# Sequence changes in a minibinder against a phycobilisome protein

The target was a phycobilisome protein from Cyanophyceae.

Target sequence: MFKQLTRLANEADGRFASPSELKFLKDYLETVETRMSAYSKVRDAETTITEKLGATLQSQSPYIFQKGKQDYSAVCQRDRQHVLRISATSMLFDDLDSLREGFLLWYRTIIKAFRDEKASQATYKVLPKIVNEHLTPEEAKLMQPALELDKSILGE

Starting binder sequence: MKRKEIVEKIFSEDEDPVSKIAKEFIDGGEDDGGSAAGILLEVLEVLQQQLWDDYPDDKQLKILLAILKFALKVLENGNIKEIKK

Predicted starting complex, target first:
Amino acid sequence: MFKQLTRLANEADGRFASPSELKFLKDYLETVETRMSAYSKVRDAETTITEKLGATLQSQSPYIFQKGKQDYSAVCQRDRQHVLRISATSMLFDDLDSLREGFLLWYRTIIKAFRDEKASQATYKVLPKIVNEHLTPEEAKLMQPALELDKSILGE
Amino acid sequence: MKRKEIVEKIFSEDEDPVSKIAKEFIDGGEDDGGSAAGILLEVLEVLQQQLWDDYPDDKQLKILLAILKFALKVLENGNIKEIKK
């Protein structure tokens, strides 16, 4: 949304924008209060969501955060908090491209380098269910594209 | 240019941020000969960068909403002065 708005502001300088050029912004503004409500709920529940996610994953696979003798629970917790924050921001701005290109593709290379694919797949399969427990159906619909992108890219 | 300073003032002051942004756009960036749309673009660019890098609070979300609604009015009418009157 912001990239398209920035481009339009440049191209329409000194003239009126047409109704067709403004449709994306009008469509966004119809949803913006719901997006802001969803964002606030995710922001305020970040720790609760990521703790429940970690507990759910460990109950399903007790050693999921271990590599050899080391326990990666705390590192994985911080990573999940970061992904959740960026995903909520992507939903707020209606900007999946910045989520994909600015973070998820890079973070996938980190997951592969540390051979964390199994844990990542399990994590981002479960995450939407837990997030949706904090949201109305309308809010969950708005979060779904970002959460599905997380699952698609980080769950390989 | 003072566009980055305008954004910082919006987040740091108790004054009505929409009124402050409108005054800056009406006064029109005398040195750059800037149109209302050009000034709005720079404010949006700085604001987007700050909000993407941080977790916005509720005040910042209200400012974002106000700026987006103002952007729509500017782009529809082509001039902030016409919108305010």
């Amino acid at each position: 949304m912001f990239k398209q708005l920035t481009r339009l502001a440049n191209e329409a300088d000194g003239r009126f924008a047409s109704p067709s050029e403004l449709k994306f912004l009008k469509d966004y503004l119809e949803t913006v209060e719901t997006r802001m409500s969803a964002y606030s709920k995710v922001r305020d529940a970040e720790t609760t969501i990521t703790e429940k996610l970690g507990a759910t994953l460990q109950s399903q696979s007790p050693y999921i955060f271990q590599k050899g003798k080391q326990d990666y629970s705390a590192v994985c917790q911080r990573d999940r908090q970061h992904v959740l924050r960026i995903s909520a921001t992507s939903m707020l701005f209606d900007d999946l491209d910045s989520l994909r290109e600015g973070f998820l593709l890079w973070y996938r290379t980190i997951i592969k380098a540390f051979r964390d694919e199994k844990a990542s797949q399990a994590t981002y399969k479960v995450l939407p269910k837990i997030v949706n427990e904090h949201l109305t159906p309308e809010e969950a619909k708005l979060m779904q594209p970002a959460l599905e992108l997380d699952k698609s890219i980080l769950g390989e | 240019m003072k566009r980055k300073e305008i954004v910082e003032k919006i987040f740091s002051e108790d004054e009505d941020p929409v009124s402050k942004i409108a005054k800056e756009f009406i006064d029109g960036g005398e040195d750059d000969g800037g149109s209302a749309a050009g000034i709005l673009l720079e404010v949006l660019e700085v604001l987007q960068q700050q909000l993407w890098d941080d977790y916005p609070d509720d005040k910042q979300l209200k400012i974002l909403l106000a700026i987006l609604k103002f952007a729509l009015k500017v782009l529809e009418n082509g001039n902030i002065k016409e919108i305010k009157k």

All structures and effects on binding were computed from a model's assessment of the interface, and none was measured.

## 1. Leu41Trp and Leu51Phe

With Leu41Trp and Leu51Phe in helix 3, the binder was predicted to bind more tightly and became the template for further mutations. Leu41 had touched target Thr6, Ala9 and Asn10, whereas Trp41 kept only Thr6. Phe51 retained the contact with target Phe93, possibly benefiting from aromatic packing, though neither mutation was tested alone.

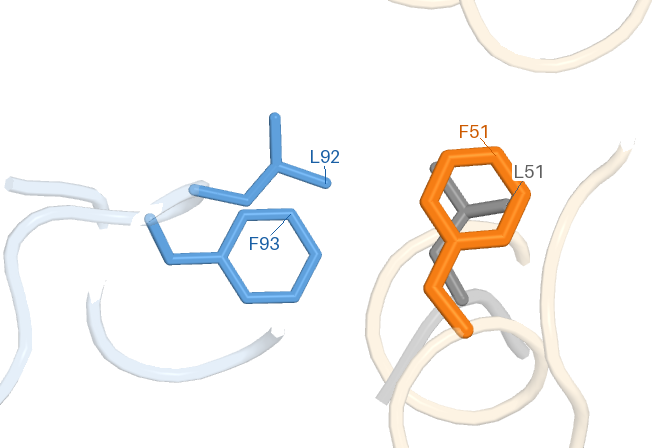
Leu51Phe beside target Leu92 and Phe93, with the old side chain gray, the new one orange and target residues blue. In every panel, a dashed line is a polar contact in that particular model; only those that persist from model to model count as bonds in the text.

## 2. Ala37Asp and Glu76Lys

Much weaker binding was predicted for Ala37Asp (helix 3) with Glu76Lys (helix 4), and the template was kept. The variant could not be placed reliably. Ala37 had rested on target Ala9, and Glu76 had formed a salt bridge with target Lys26, so a buried charge, repulsion between lysines or both may have been responsible.

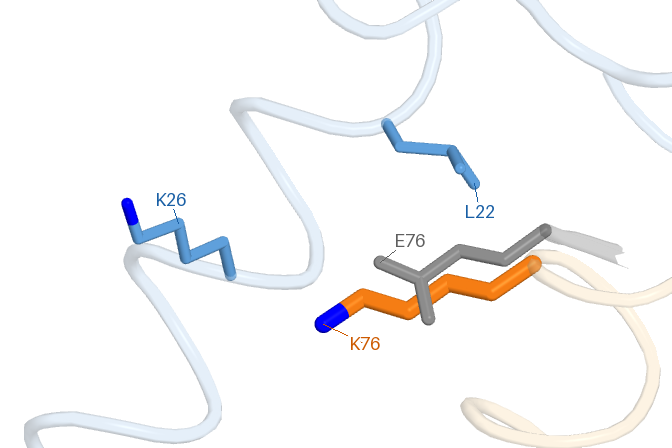
Glu76Lys with target Leu22 and Lys26.

## 3. Tyr55Val and Leu75Phe

Tyr55Val, in the loop after helix 3, and Leu75Phe, in helix 4, left predicted binding about the same and were not retained. Tyr55 had contacted target Tyr39, Arg43, Glu46 and Arg85, hydrogen bonding to the last two; valine reached only Arg43. Phe75 added packing against target Ala9, which may have offset that loss.

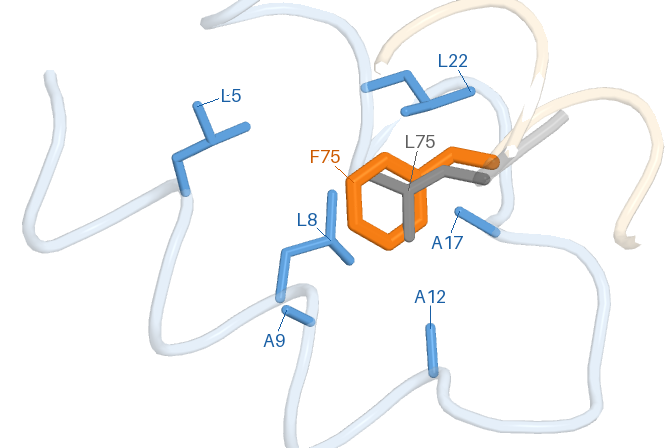
Leu75Phe among target Leu8, Ala9, Ala17 and Leu22.

## 4. Leu64Met and Leu68Ala

The helix 4 variant with Leu64Met and Leu68Ala was predicted to bind about as tightly as the template, which stayed in place. Met64 extended beyond target Met36 to Leu92 and Phe93, while Ala68 gave up target Met1, Phe2 and Tyr28. The hydrophobic gains and losses plausibly cancelled.

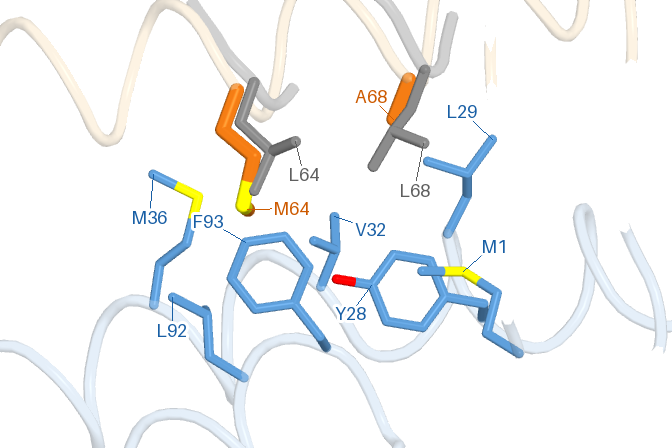
Leu64Met and Leu68Ala with target Met1, Tyr28, Met36, Leu92 and Phe93.

## 5. Asp57Leu and Leu75Met

Combining the loop mutation Asp57Leu with Leu75Met gave a variant predicted to bind far more weakly, and it was discarded. Asp57 had only grazed target Arg43, while Leu75 had packed against target Leu8 and Leu22. No dependable pose emerged, and the old contacts did not explain so large a drop.

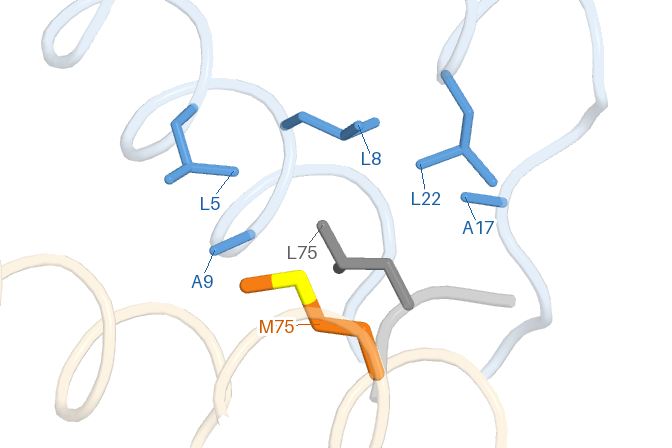
Leu75Met, overlaid on the template's pose, near target Leu8, Ala17 and Leu22.

## 6. Ile6Leu and Gly78Ala

Ile6Leu (helix 1) and Gly78Ala (helix 4) weakened predicted binding and were dropped. Position 6 had no stable target contact, and position 78 merely brushed target Phe16, before and after. Binder Leu75, however, lost its packing with target Leu8 and its backbone hydrogen bond to Ala17, suggesting an indirect effect on how helix 4 sat.

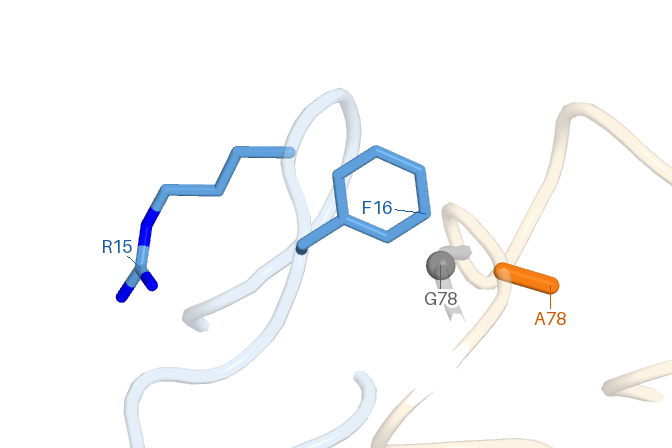
Gly78Ala near target Arg15 and Phe16.

## 7. Tyr55Phe and Leu68Asn

The variant carrying Tyr55Phe and Leu68Asn was predicted to bind much more weakly and was rejected. Its placement was uncertain. Phe55 lacked the hydroxyl for bonding to target Glu46, and Asn68 put a polar amide where leucine had met target Met1, Phe2 and Tyr28. Since Val55 and Ala68 had been tolerated in other pairs, burying that amide seemed the likelier cause.

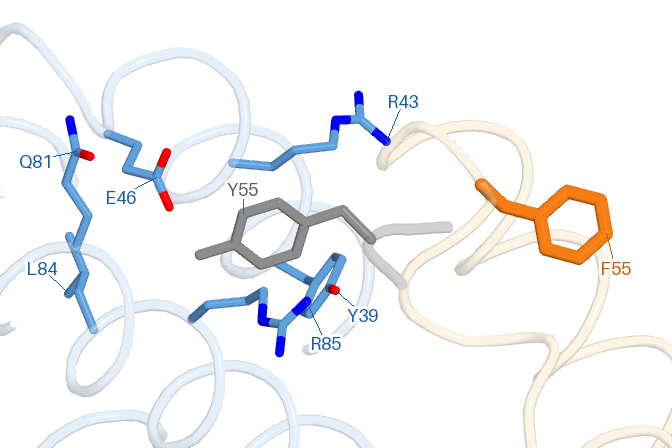
Tyr55Phe, overlaid on the template's pose, with target Tyr39, Arg43, Glu46 and Arg85.

## 8. Trp52Asn and Asn79Tyr

Tighter binding was predicted for Trp52Asn (helix 3) with Asn79Tyr (helix 4), making this the new template. Asn52 kept target Ile86 and Thr89, released Ser90, Phe93 and Ser98, and gained a backbone hydrogen bond to Arg85. Tyr79 lightly touched target Phe16, where asparagine had made no lasting contact. The binder also shifted, bringing its Asp32 against target Gly14 and Arg15, so the gain may have reflected repositioning.

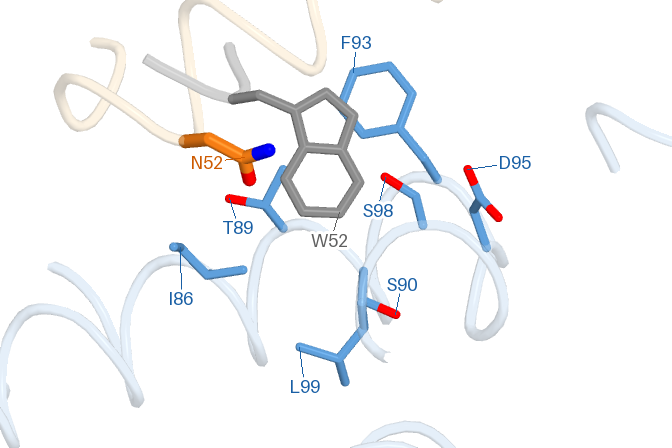
Trp52Asn with target Ile86, Thr89, Ser90, Phe93 and Ser98.

## 9. Asn52Ala and Asp53Ala

Asn52Ala and Asp53Ala, in helix 3, made little difference to predicted binding and were not adopted. Ala52 lost target Ile86 but kept Thr89 and the backbone hydrogen bond to Arg85, and Ala53 added another to that arginine. This stretch apparently relied more on its backbone than on its side chains.

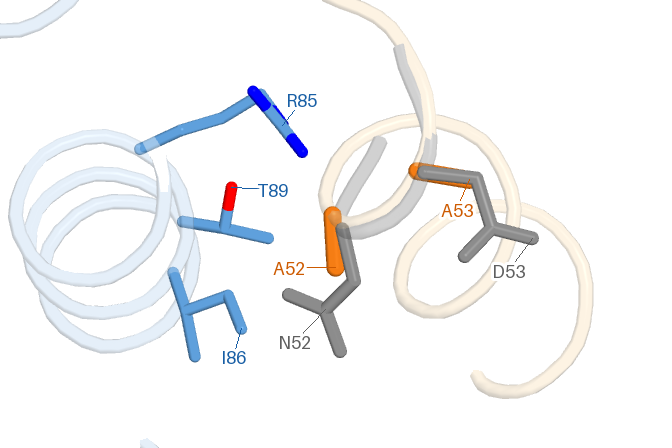
Asn52Ala and Asp53Ala beside target Arg85, Ile86 and Thr89.

## 10. Gln48Val and Asn52Trp

With Gln48Val and the reversion Asn52Trp in helix 3, the binder was predicted to bind far more weakly, so the template stood. Val48 still touched target Phe2 and Phe93 but lost glutamine's hydrogen bonds to Asp95 and Ser98. Trp52 regained broad packing, yet the pose moved and binder Asp32 left target Gly14 and Arg15. Both the missing bonds and the displacement could have contributed.

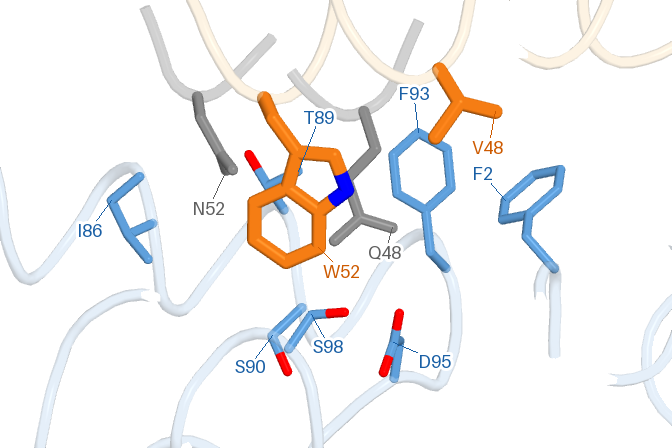
Asn52Trp and Gln48Val with target Phe2, Thr89, Phe93, Asp95 and Ser98.

## 11. Leu44Ser and Asp57Arg

Predicted binding fell sharply with Leu44Ser (helix 3) and Asp57Arg, and neither was kept. Leu44 had packed against target Phe2 and Phe93; in a shifted pose, serine met Leu5 instead. A small polar residue probably suited that aromatic patch poorly. Arg57 made no consistent contact and may have been repelled by target Arg43.

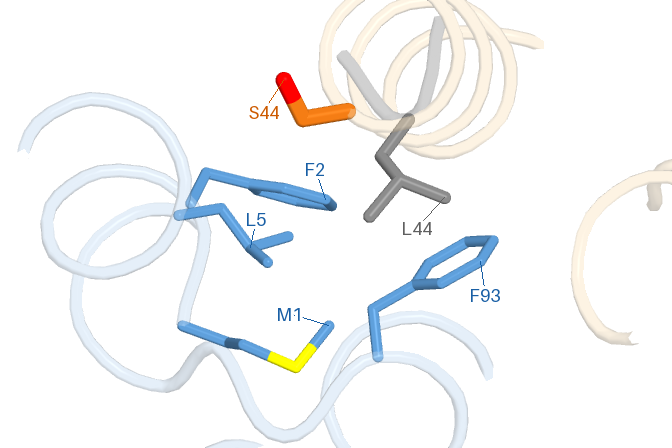
Leu44Ser among target Met1, Phe2, Leu5 and Phe93.

## 12. Gly33Ser and Pro56Ala

A variant with Gly33Ser, at the start of helix 3, and the loop mutation Pro56Ala was predicted to bind more tightly and replaced the template. Ser33 preserved a backbone hydrogen bond with target Arg15, added packing against Phe16 and Ala17, and bonded to the Ala17 backbone. Ala56 kept proline's contacts and gained a backbone hydrogen bond to target Tyr39, plausibly through the amide hydrogen that proline lacks. Either mutation could have supplied the gain.

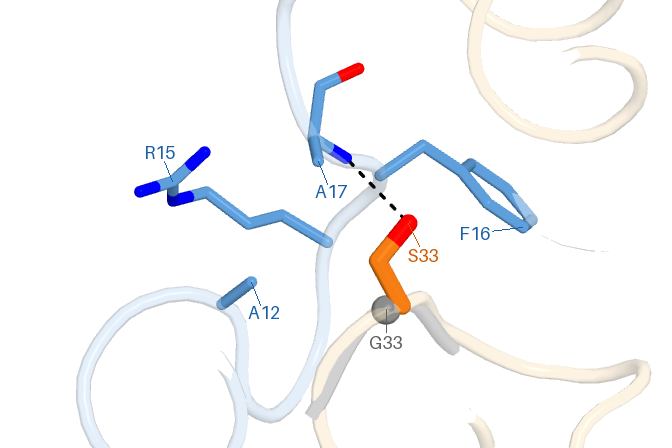
Gly33Ser beside target Ala12, Arg15, Phe16 and Ala17.

## 13. Asp32Ser and Trp41Ala

Predicted binding was essentially unchanged by the loop mutation Asp32Ser with Trp41Ala, and the template was retained. Ser32 removed a negative charge near target Asp13 but touched only Gly14. Ala41 lost target Phe2 and kept Leu5. Reduced repulsion may have balanced reduced packing, or neither side chain mattered much.

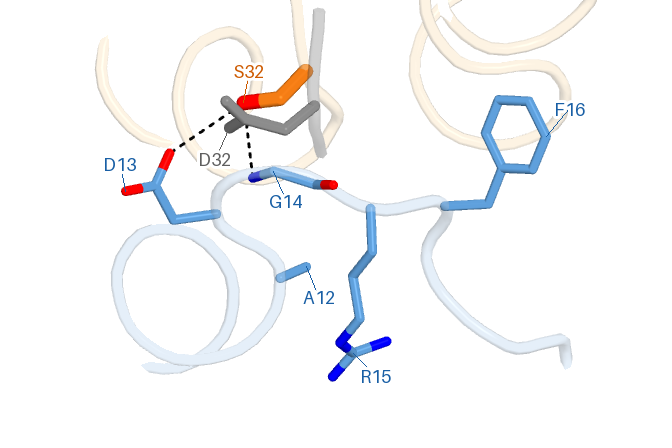
Asp32Ser near target Asp13, Gly14 and Arg15.

## 14. Glu30Asp and Glu45Ile

Glu30Asp (helix 2) and Glu45Ile (helix 3) produced no clear change in predicted binding and were set aside. Asp30 lost a marginal contact with target Phe16, while Ile45 packed against target Phe2, which glutamate had only skimmed. Both positions appeared peripheral.

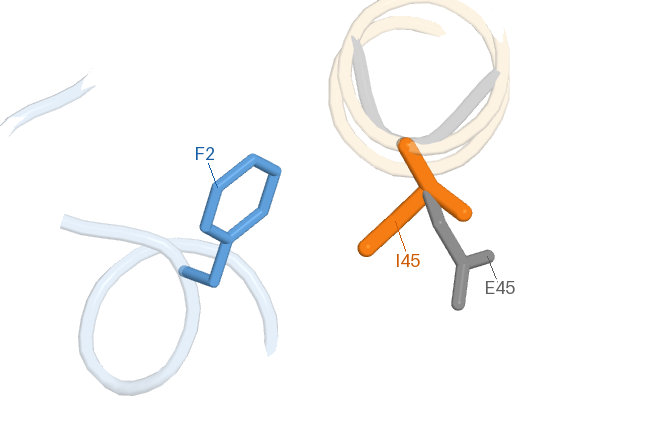
Glu45Ile next to target Phe2.

## 15. Phe51Ile and Leu75Gln

The binder bearing Phe51Ile and Leu75Gln was predicted to bind more weakly and was not carried forward. Ile51 still met target Phe93 but lost the backbone hydrogen bond to Thr89. Gln75 kept target Leu22 and added Phe16 and a hydrogen bond to Ala17, while binder Asp32 withdrew from target Asp13 and Gly14. The new contacts may not have repaid the lost ring or the partial burial of an amide.

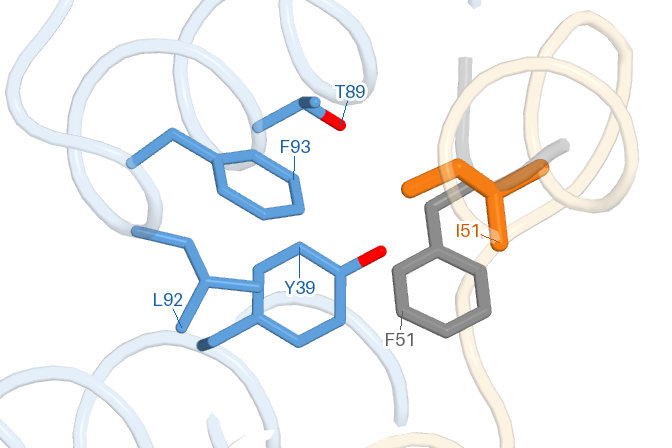
Phe51Ile with target Tyr39, Thr89, Leu92 and Phe93.

## 16. Asp31Lys and Ala37Leu

Asp31Lys (helix 2) and Ala37Leu gave a variant predicted to bind more tightly, and both were kept. Position 31 stayed in faint contact with target Phe16. Leu37 retained target Leu8 and Ala9 and also reached Leu5, while binder Leu40 gained target Leu25. Fuller hydrophobic packing was the likelier explanation, although the charge reversal was not tested separately.

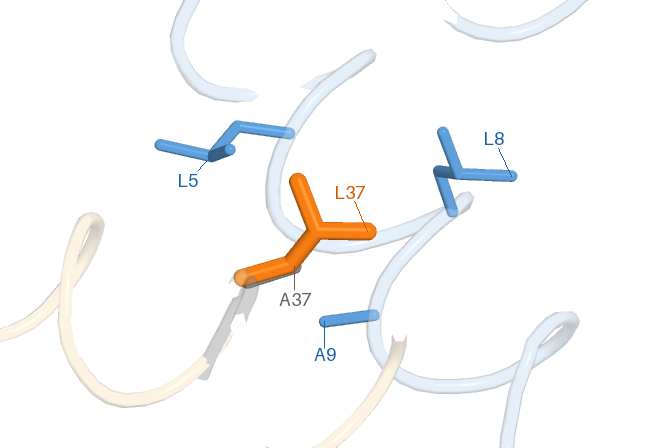
Ala37Leu against target Leu5, Leu8 and Ala9.

## The resulting design and what the predictions favored

Variant 16 was the best overall and was predicted to bind far more tightly than the starting binder, with a confidently modelled interface. It carried Asp31Lys, Gly33Ser, Ala37Leu, Leu41Trp, Leu51Phe, Trp52Asn, Pro56Ala and Asn79Tyr.

Final binder sequence: MKRKEIVEKIFSEDEDPVSKIAKEFIDGGEKDSGSALGILWEVLEVLQQQFNDDYADDKQLKILLAILKFALKVLENGYIKEIKK

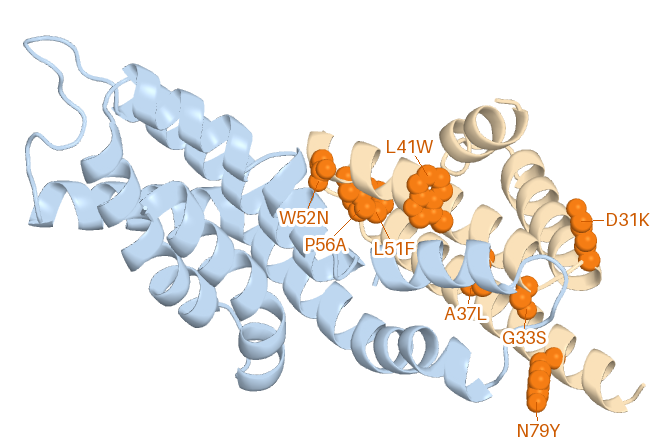
The final complex, with the target pale blue, the binder pale orange and side chains that differ from the start as orange spheres.

Because mutations came in pairs, preferences at single positions remained inferences. The predictions favored a hydrophobic face across two binder helices. In helix 3, Leu37, Leu40, Leu44 and Phe51 covered the target's N-terminal helix and its Leu92–Phe93 patch. In helix 4, leucines 61, 64, 65, 68, 72 and 75 followed the target surface from Leu22 to Tyr39.

Polar contacts bordered this face. Favored designs had a small hydrogen-bonding Ser33 at the target's Arg15–Ala17 loop, Tyr79 over target Phe16–Pro19, Gln48 bonded to target Ser98, and an acidic Asp58 paired with target Arg43. Modest side chains sufficed at binder positions 52 and 56, which bonded through the backbone. Binder Trp41, Tyr55 and Leu68 could each be trimmed with little predicted cost in the pairs tested.

The predictions disfavored variants that put polar or charged residues at hydrophobic binder positions 37, 44, 68 or 75, set lysine opposite target Lys26, or combined the loss of Gln48 with a bulky Trp52. Pairs altering binder Asp57, or Ile6 and Gly78, also fared poorly, so sparse contact with the target did not guarantee that a position was safe to change.